The target was an endonuclease domain-containing protein from Robiginitomaculum antarcticum.

Target sequence: MDRVSFARQLRKSQSDAETIFWQKIRSRRFCRLKFKRQVPIDKYIADFVCEHEKLIIELDGHQHNENIAYDDARTEIMQRYDYRIWRIRNEDIYDDVDQVLYDMKQFLGQK

Starting nanobody, numbered sequentially along the chain: QVQLVESGGGLVQPGRSLRLSCAASGYSPSRYETAWYRQAPGKQRELVASIDYDGNTKYADSVKGRFTISRDNGKNTVYLQMNSLKPEDTAVYYCNVEGSKYWGQGTQVTVSS

Computed backbone of the complex, before any changes:
């Protein structure tokens, strides 16, 4: 696979994971919690936010993991704005999104 | 349910080493980011080190070069090796899964002459 095809495949798979995950949580489908997408918080744009839980969820592919300035902003958001940030591997969404939702329930203390 | 049990703390002299353990159950440390935090009396809990699902590690500036985070996926355990300990490292140390609001009791580390 050449570099252009590999890059295109990575971008598509990240977009597909976001779509799969959003369909599971949108419209209060997950534990009646309200999530929003692409939310600006200070210098940071969060993938998904549940304000009631002060929770940011990031879907993480190879491209997202390479930004040092992004990691510094992430730390500031947790410390200054009191958000918890939970990263989910895109592959785990593809492999078993229902397991991811189950894990979310456990981490959030939802029954 | 997620459960994290910290151990390995103690009283040590400056310059010595300790190895903390975080035994995890109810989740797989290889799927999620696990971090060590510490809290000294009267201070806010602060991030010390983290290890993500790809094995990438991060450290607070105050511990870089002295502390090493690692994990053993076969034992569901995350470790913090603390070398060259200083009195300012004195704190209760906690491990946690990033994003979780559940905290264990922690393990006390006291560095004193």
């Amino acid at each position: 696979m050449d570099r252009v095809s590999f890059a295109r495949q990575l971008r598509k798979s990240q977009s597909d994971a976001e779509t799969i995950f959003w369909q599971k949580i949108r419209s209060r489908r997950f534990c009646r919690l309200k999530f929003k997408r692409q939310v600006p918080i200070d210098k940071y744009i969060a993938d998904f936010v549940c304000e009631h839980e002060k929770l940011i969820i990031e879907l993480d592919g190879h491209q997202h993991n390479e930004n040092i300035a992004y990691d510094d902003a992430r730390t500031e958001i947790m410390q200054r704005y009191d958000y918890r940030i939970w990263r989910i591997r895109n592959e785990d969404i593809y492999d078993d999104v229902d397991q991811v939702l189950y894990d979310m329930k456990q981490f959030l203390g939802q029954k | 349910q997620v459960q994290l049990v910290e151990s390995g703390g103690g009283l040590v002299q400056p310059g010595r080493s300790l190895r903390l353990s975080c035994a995890a159950s109810g989740y797989s440390p290889s799927r999620y980011e696990t971090a060590w935090y510490r809290q000294a009396p009267g201070k806010q809990r602060e991030l010390v080190a983290s290890i993500d699902y790809d094995g990438n590690t991060k450290y607070a500036d105050s511990v870089k070069g002295r502390f090493t985070i690692s994990r053993d996926n076969g034992k569901n355990t995350v470790y913090l090796q603390m070398n060259s300990l200083k009195p300012e490292d004195t704190a209760v140390y906690y491990c946690n899964v990033e994003g979780s609001k559940y905290w264990g009791q922690g393990t006390q580390v006291t560095v004193s002459s």

All structures and effects described here were predicted by computation, and none was measured.

In trial 1, Y53F+K58R was predicted to enhance affinity. In CDR2, F53 gave up the tyrosine's hydrogen bond to target D60 but still lay against D60, R87, I88 and R89. R58 traded the lysine's salt bridge with target D71 for a hydrogen bond to T75. These contacts did not readily explain the gain. The variant became the current lead.

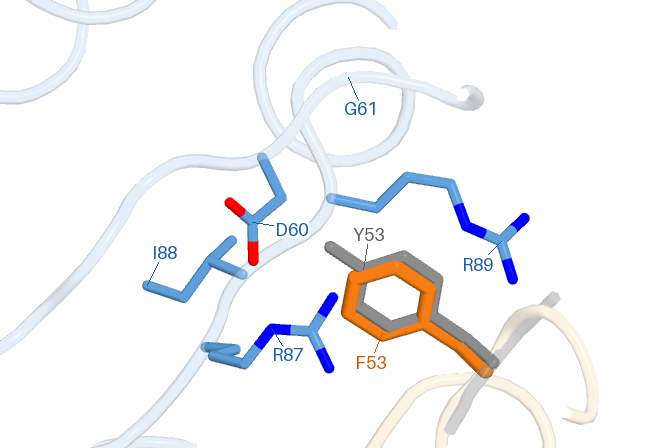
Y53F near target D60, R87, I88 and R89, with the old side chain gray, the new one orange and target residues blue. Throughout, dashed lines are the polar contacts of just the one model drawn; some don't hold up in repeat predictions, and the text doesn't count them.

Trial 2, D54T+V97I, was modelled as unfavorable for binding. D54 had only grazed target G61 and H62, and threonine made no lasting contact. In CDR3, the larger I97 reached target W86 as well as F107, but binder F53 lost its backbone hydrogen bond to target R89. Extra bulk may have shifted the fit, and both replacements were dropped.

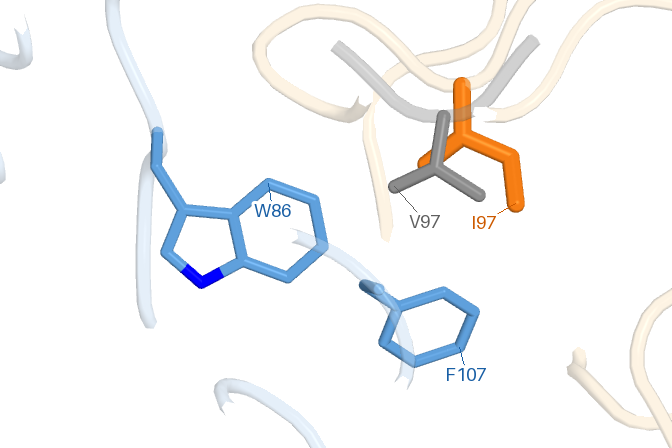
V97I beside target W86 and F107.

For N56E+R58K+S100E+K101S, in trial 3, expected affinity was far lower than for the current lead, and no reliable complex emerged. Binder N56 and S100 had contributed little contact, while R58 had bonded to target T75. K101 had paired with target E53 and rested on R84, and serine has neither the charge nor the reach for that role.

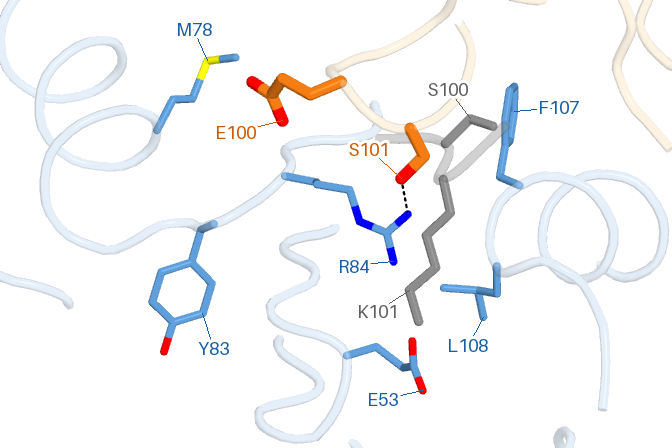
K101S and S100E near target E53, R84, F107 and L108.

With Y27R+Y32D in place in trial 4, predicted binding was much weaker, and the nanobody could not be placed with confidence. Both CDR1 tyrosines had touched target F107, and Y32 had also covered W86 and hydrogen-bonded to D103. Charged side chains probably suited this aromatic patch poorly, especially an aspartate beside the target's acidic D103.

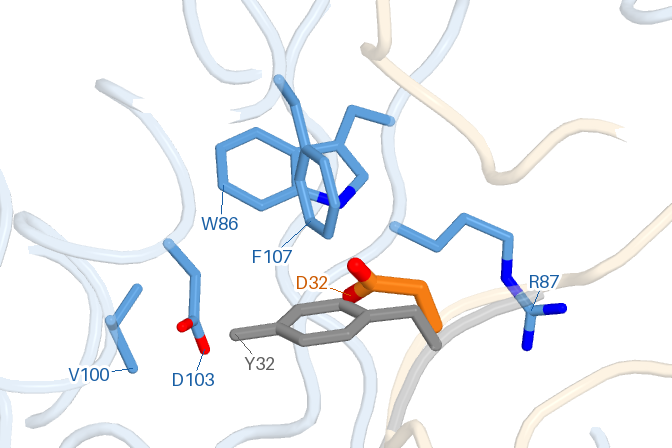
Y32D near target W86, D103 and F107, with the variant laid onto the earlier design's pose.

Trial 5 examined Y32V+D52Y+E98L+Y102G, and computed binding worsened sharply, leaving the pose uncertain. Binder E98 and Y102 had made only glancing contacts. The likelier costs were the ring and hydroxyl of Y32, which valine lacks, and the salt bridge from binder D52 to target R87, which a neutral tyrosine cannot form.

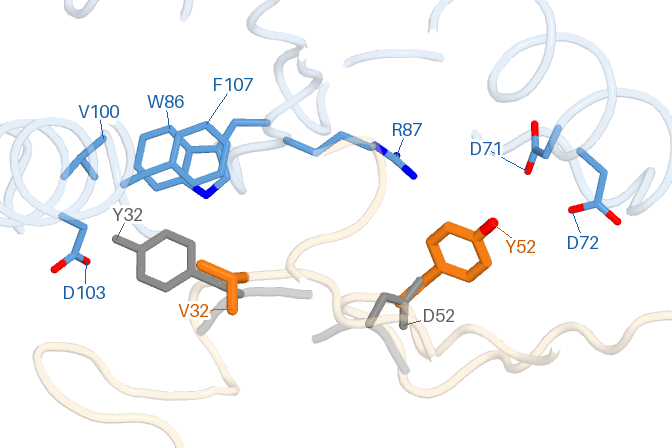
Y32V and D52Y near target W86, R87, D103 and F107.

In trial 6, Y32P+F53Y+D54N+K101E was predicted to reduce affinity greatly. No dependable structure showed the new contacts, but two changes looked costly. Proline removed the Y32 ring from target W86 and F107 and constrained the CDR1 backbone, while K101E put a negative charge where lysine had attracted target E53.

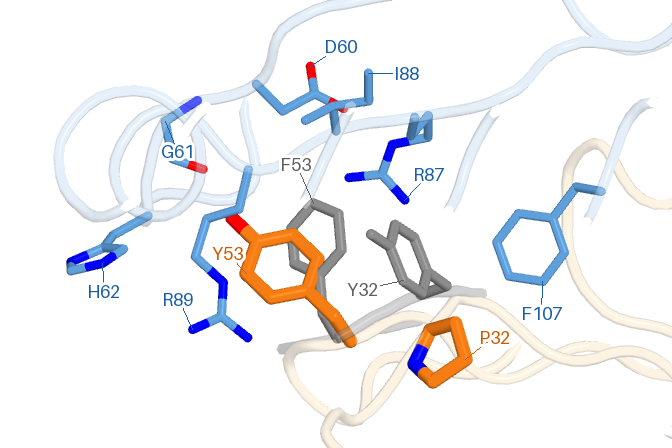
F53Y and Y32P near target D60, R87, R89 and F107, with the variant laid onto the earlier design's pose.

Trial 7, P29V+F53Y+N56G+R58K, came out as unfavorable in the prediction. Binder positions 29 and 56 had no stable target contact before or after. Y53 regained the hydrogen bond to target D60 but lost I88 and the backbone bond to R89, and K58 returned from target T75 to its salt bridge with D71. Restoring these polar pairs was not enough, and the current lead stood.

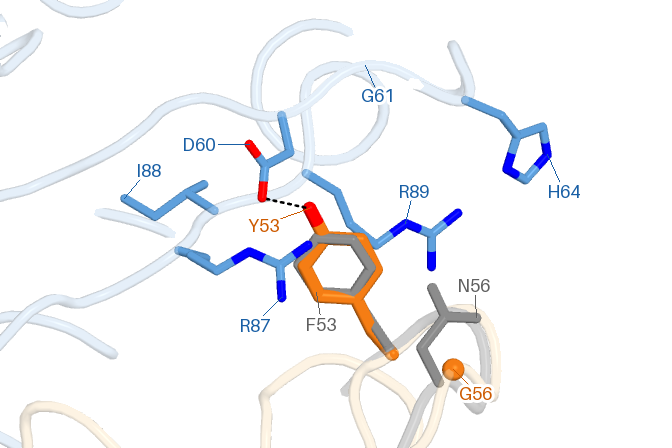
F53Y and N56G near target D60, H64, R87 and R89.

The trial 8 variant, D54E+G99F, had far lower modelled affinity than the current lead and no well-defined pose. D54 had been at the fringe of the interface, whereas G99 in CDR3 had hydrogen-bonded through its backbone to target R84. A phenyl ring may have been too bulky for so close an approach.

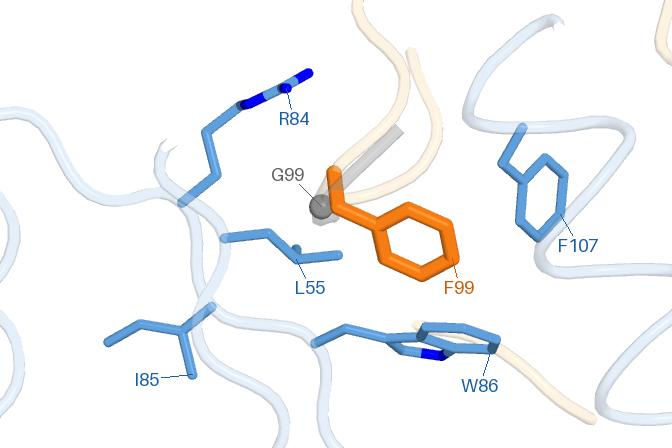
G99F near target R84, I85, W86 and F107.

With V97Y+S100I+K101H in trial 9, binding was expected to be much weaker, and its geometry was unresolved. All three replacements lay in CDR3. Tyrosine and isoleucine may have crowded target F107, which V97 had contacted and S100 had brushed. Histidine, shorter and mostly uncharged, was a doubtful substitute for K101 opposite target E53.

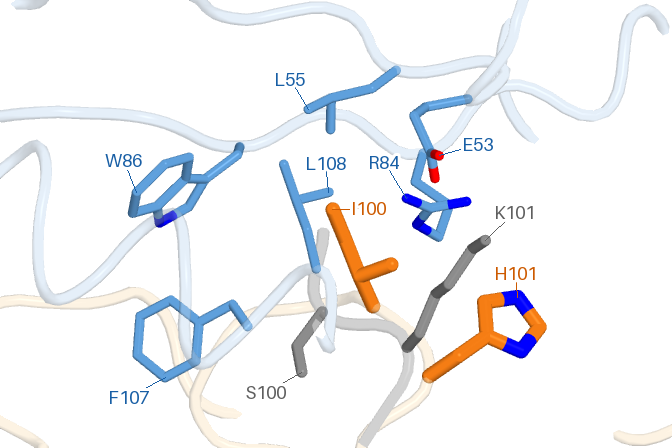
K101H and S100I near target E53, R84 and F107, with the variant laid onto the earlier design's pose.

Trial 10 concerned Y27E+D52S+S100F, for which predicted binding fell steeply, without a credible complex. The replacements removed the Y27 ring that had met target F107 and the D52 charge that had met target R87. A new ring at binder position 100, near F107, evidently did not compensate.

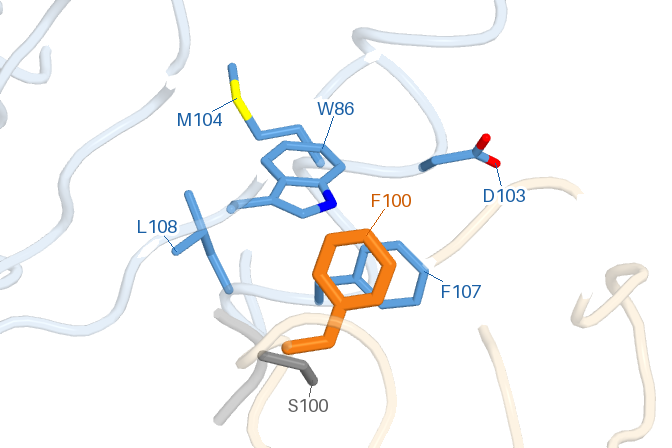
S100F near target W86, F107 and L108, with the variant laid onto the earlier design's pose.

In trial 11, F53Y+R58Y+V97G was computed to be strongly affinity-reducing, and the pose was unreliable. Tyrosine had already fitted at binder position 53 in the starting design. Suspicion therefore fell more on replacing R58, the partner of target T75, and on removing the V97 side chain from against target F107.

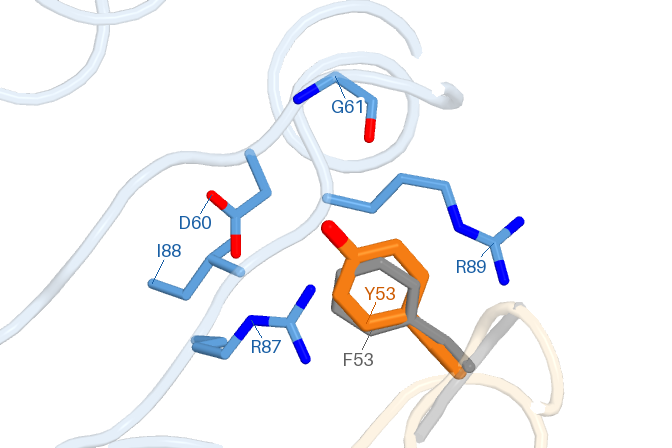
F53Y near target D60, R87 and R89, with the variant laid onto the earlier design's pose.

Trial 12, F53Y+D54Y+G99D, was predicted to be highly unfavorable and gave no trustworthy placement. D54Y introduced a large ring at the edge by target G61 and H62. Aspartate at 99 might have seemed a match for target R84, but the existing bond there used the backbone, which losing the flexible glycine could have disturbed.

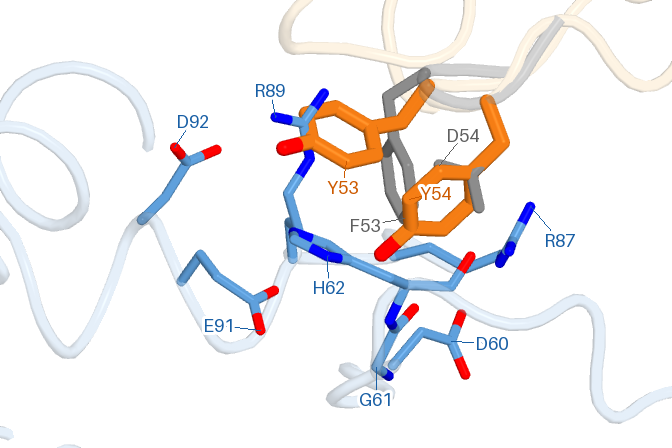
F53Y and D54Y near target D60, G61, H62 and R89, with the variant laid onto the earlier design's pose.

For Y27Q+R31Y+Y32L+G99R, in trial 13, computed affinity was far below that of the current lead, with the binding mode left unclear. CDR1 lost both rings that had touched target F107, along with the R31 salt bridge to target D103. The new arginine at 99 may also have been repelled by target R84.

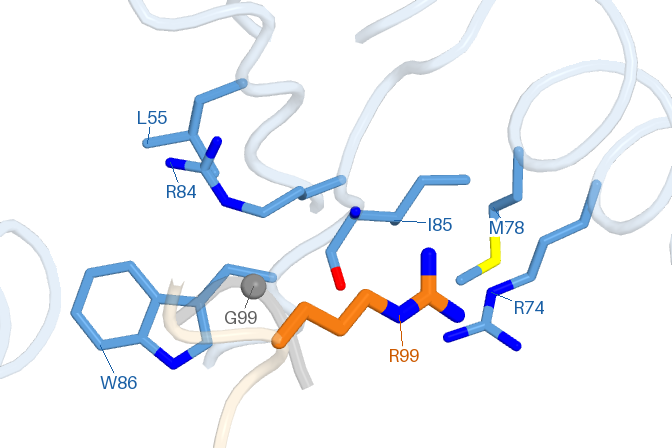
G99R near target R74, R84 and W86, with the variant laid onto the earlier design's pose.

With F53L+N56H+R58G+G99L in trial 14, modelled binding was much weaker, and no convincing pose was found. Leucine offered less flat surface than F53 had laid against target D60 and R87 to R89. Glycine at 58 could not reach target T75, and leucine at 99 added bulk by target R84. Any of these could have contributed.

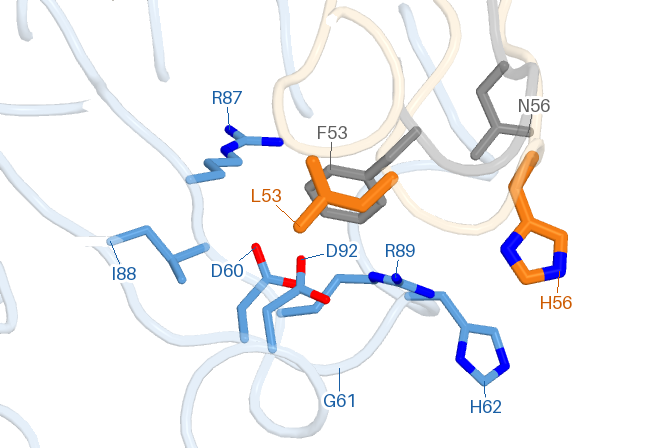
F53L and N56H near target D60, R87, I88 and R89.

Trial 15 examined P29A+E98Q+Y102R, and predicted binding improved. E98 had only skimmed target M78, I85 and W86. The neutral Q98 settled against W86 and F107, made a backbone hydrogen bond with W86 and bonded to the backbone of R87. Binder position 29 stayed clear of the target, and position 102 remained marginal. Although binder E33 lost its salt bridge to target R87, binder R31 gained one to D92. Q98 was a plausible but unproven source of the gain, and all three replacements entered the current lead.

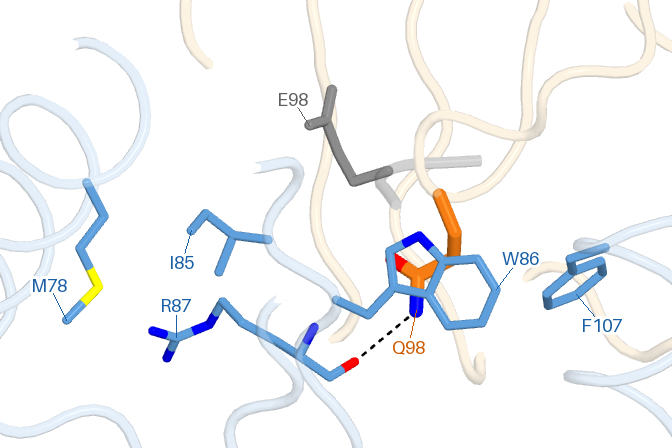
E98Q beside target W86, R87 and F107.

In trial 16, R31H+F53Y+N56I+G99N was predicted to enhance affinity further. H31 exchanged the arginine's salt bridges with target D92 and D103 for a hydrogen bond to D92. Y53 bonded to target D60 again, while releasing R87 and I88. Where N56 had just brushed target N65, I56 nestled against both N65 and I68, a suitable nonpolar match for the latter. N99 lost the backbone bond to target R84, which was thus apparently dispensable here. Binder Y32 and V97 also picked up contact with target W86. The whole set was carried forward as the current lead.

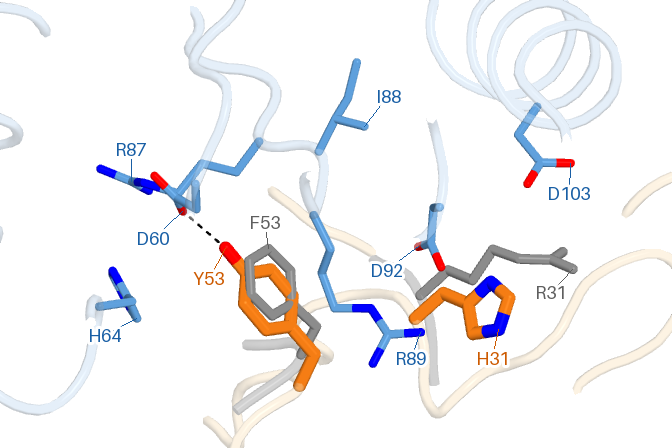
F53Y and R31H near target D60, R89, D92 and D103.

Trial 17, A29V+H31R+R58K+K101N, was computed to be unfavorable. V29 made no contact, R31 recovered its salt bridge to target D103, and K58 kept the one that R58 now made with target D72. The clearest loss was at 101, where lysine had paired with target E53, touched R84 and L108, and formed a backbone bond with F107. The shorter, neutral asparagine managed only a hydrogen bond to R84.

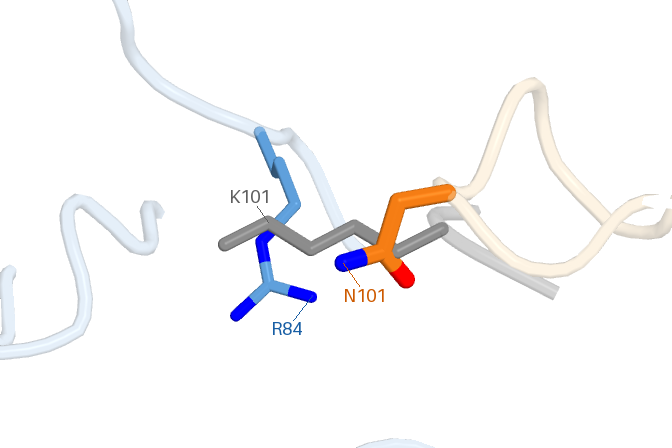
K101N beside target R84, with the old binder laid onto the new pose.

The trial 18 variant, H31R+I56N+R58K+Q98E, had far lower predicted affinity than the current lead. R31 formed salt bridges with target D92 and D103, and K58 held target D72, but N56 gave up most of the isoleucine's contact with target N65 and I68. E98 lay against target W86 and F107 without the glutamine's bond to the R87 backbone, while binder Y32 and V97 slipped off W86. Placing a charge against these rings may have cost more than the salt bridges returned.

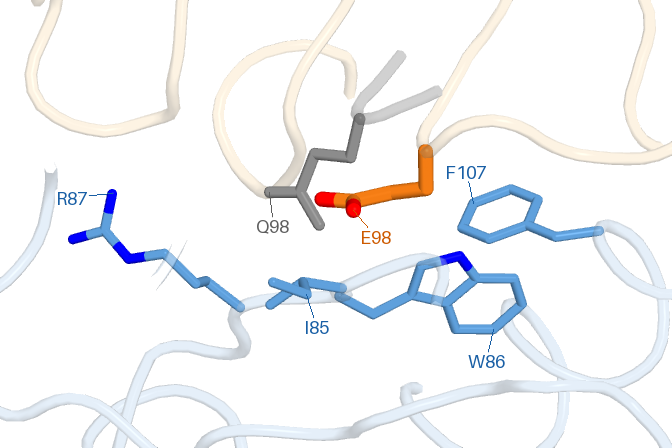
Q98E beside target W86, R87 and F107.

With R58T+R102N in place in trial 19, binding was predicted to be weaker. R58 had paired with target D72, and binder R102 had by then come to lie along target Q106 and F107. Neither shorter side chain kept a regular contact, and binder K101 also lost its salt bridge to target E53. Reach probably mattered at these edges of the interface.

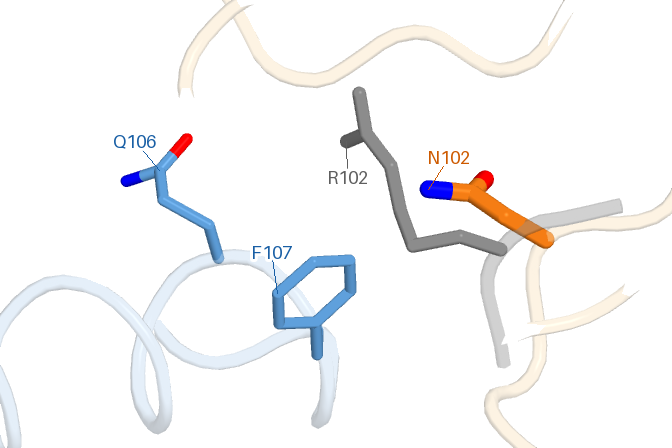
R102N near target Q106 and F107.

The best design was that of trial 16, with a confidently modelled interface and far better predicted binding than the start. It carried P29A+R31H+N56I+K58R+E98Q+G99N+Y102R, with position 53 back at tyrosine.

Final sequence: QVQLVESGGGLVQPGRSLRLSCAASGYSASHYETAWYRQAPGKQRELVASIDYDGITRYADSVKGRFTISRDNGKNTVYLQMNSLKPEDTAVYYCNVQNSKRWGQGTQVTVSS

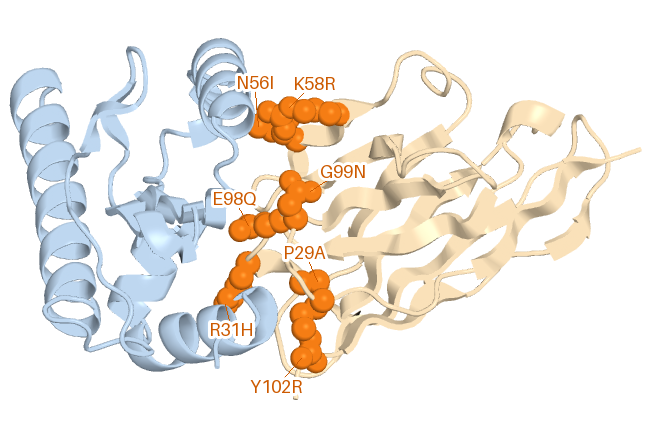
The final complex, with the target pale blue, the binder pale orange and side chains that differ from the start as orange spheres.

Every trial combined replacements, so preferences at single positions remain inferences. The predictions favored covering target W86 and F107 with uncharged side chains: aromatic Y27 and Y32, a compact V97, and glutamine rather than glutamate at 98. Around that core they favored long, basic K101 and R58 facing target E53 and D72, and R102 along target Q106 and F107. They also favored a ring at binder position 53 against target D60 and R89, nonpolar I56 against target I68, and a hydrogen-bonding H31 at target D92.

The predictions went against variants that removed the CDR1 tyrosines, replaced D52 or K101, shortened position 58, or put bulky or charged side chains at 99 or 100. Extra salt bridges alone did not ensure better predicted binding.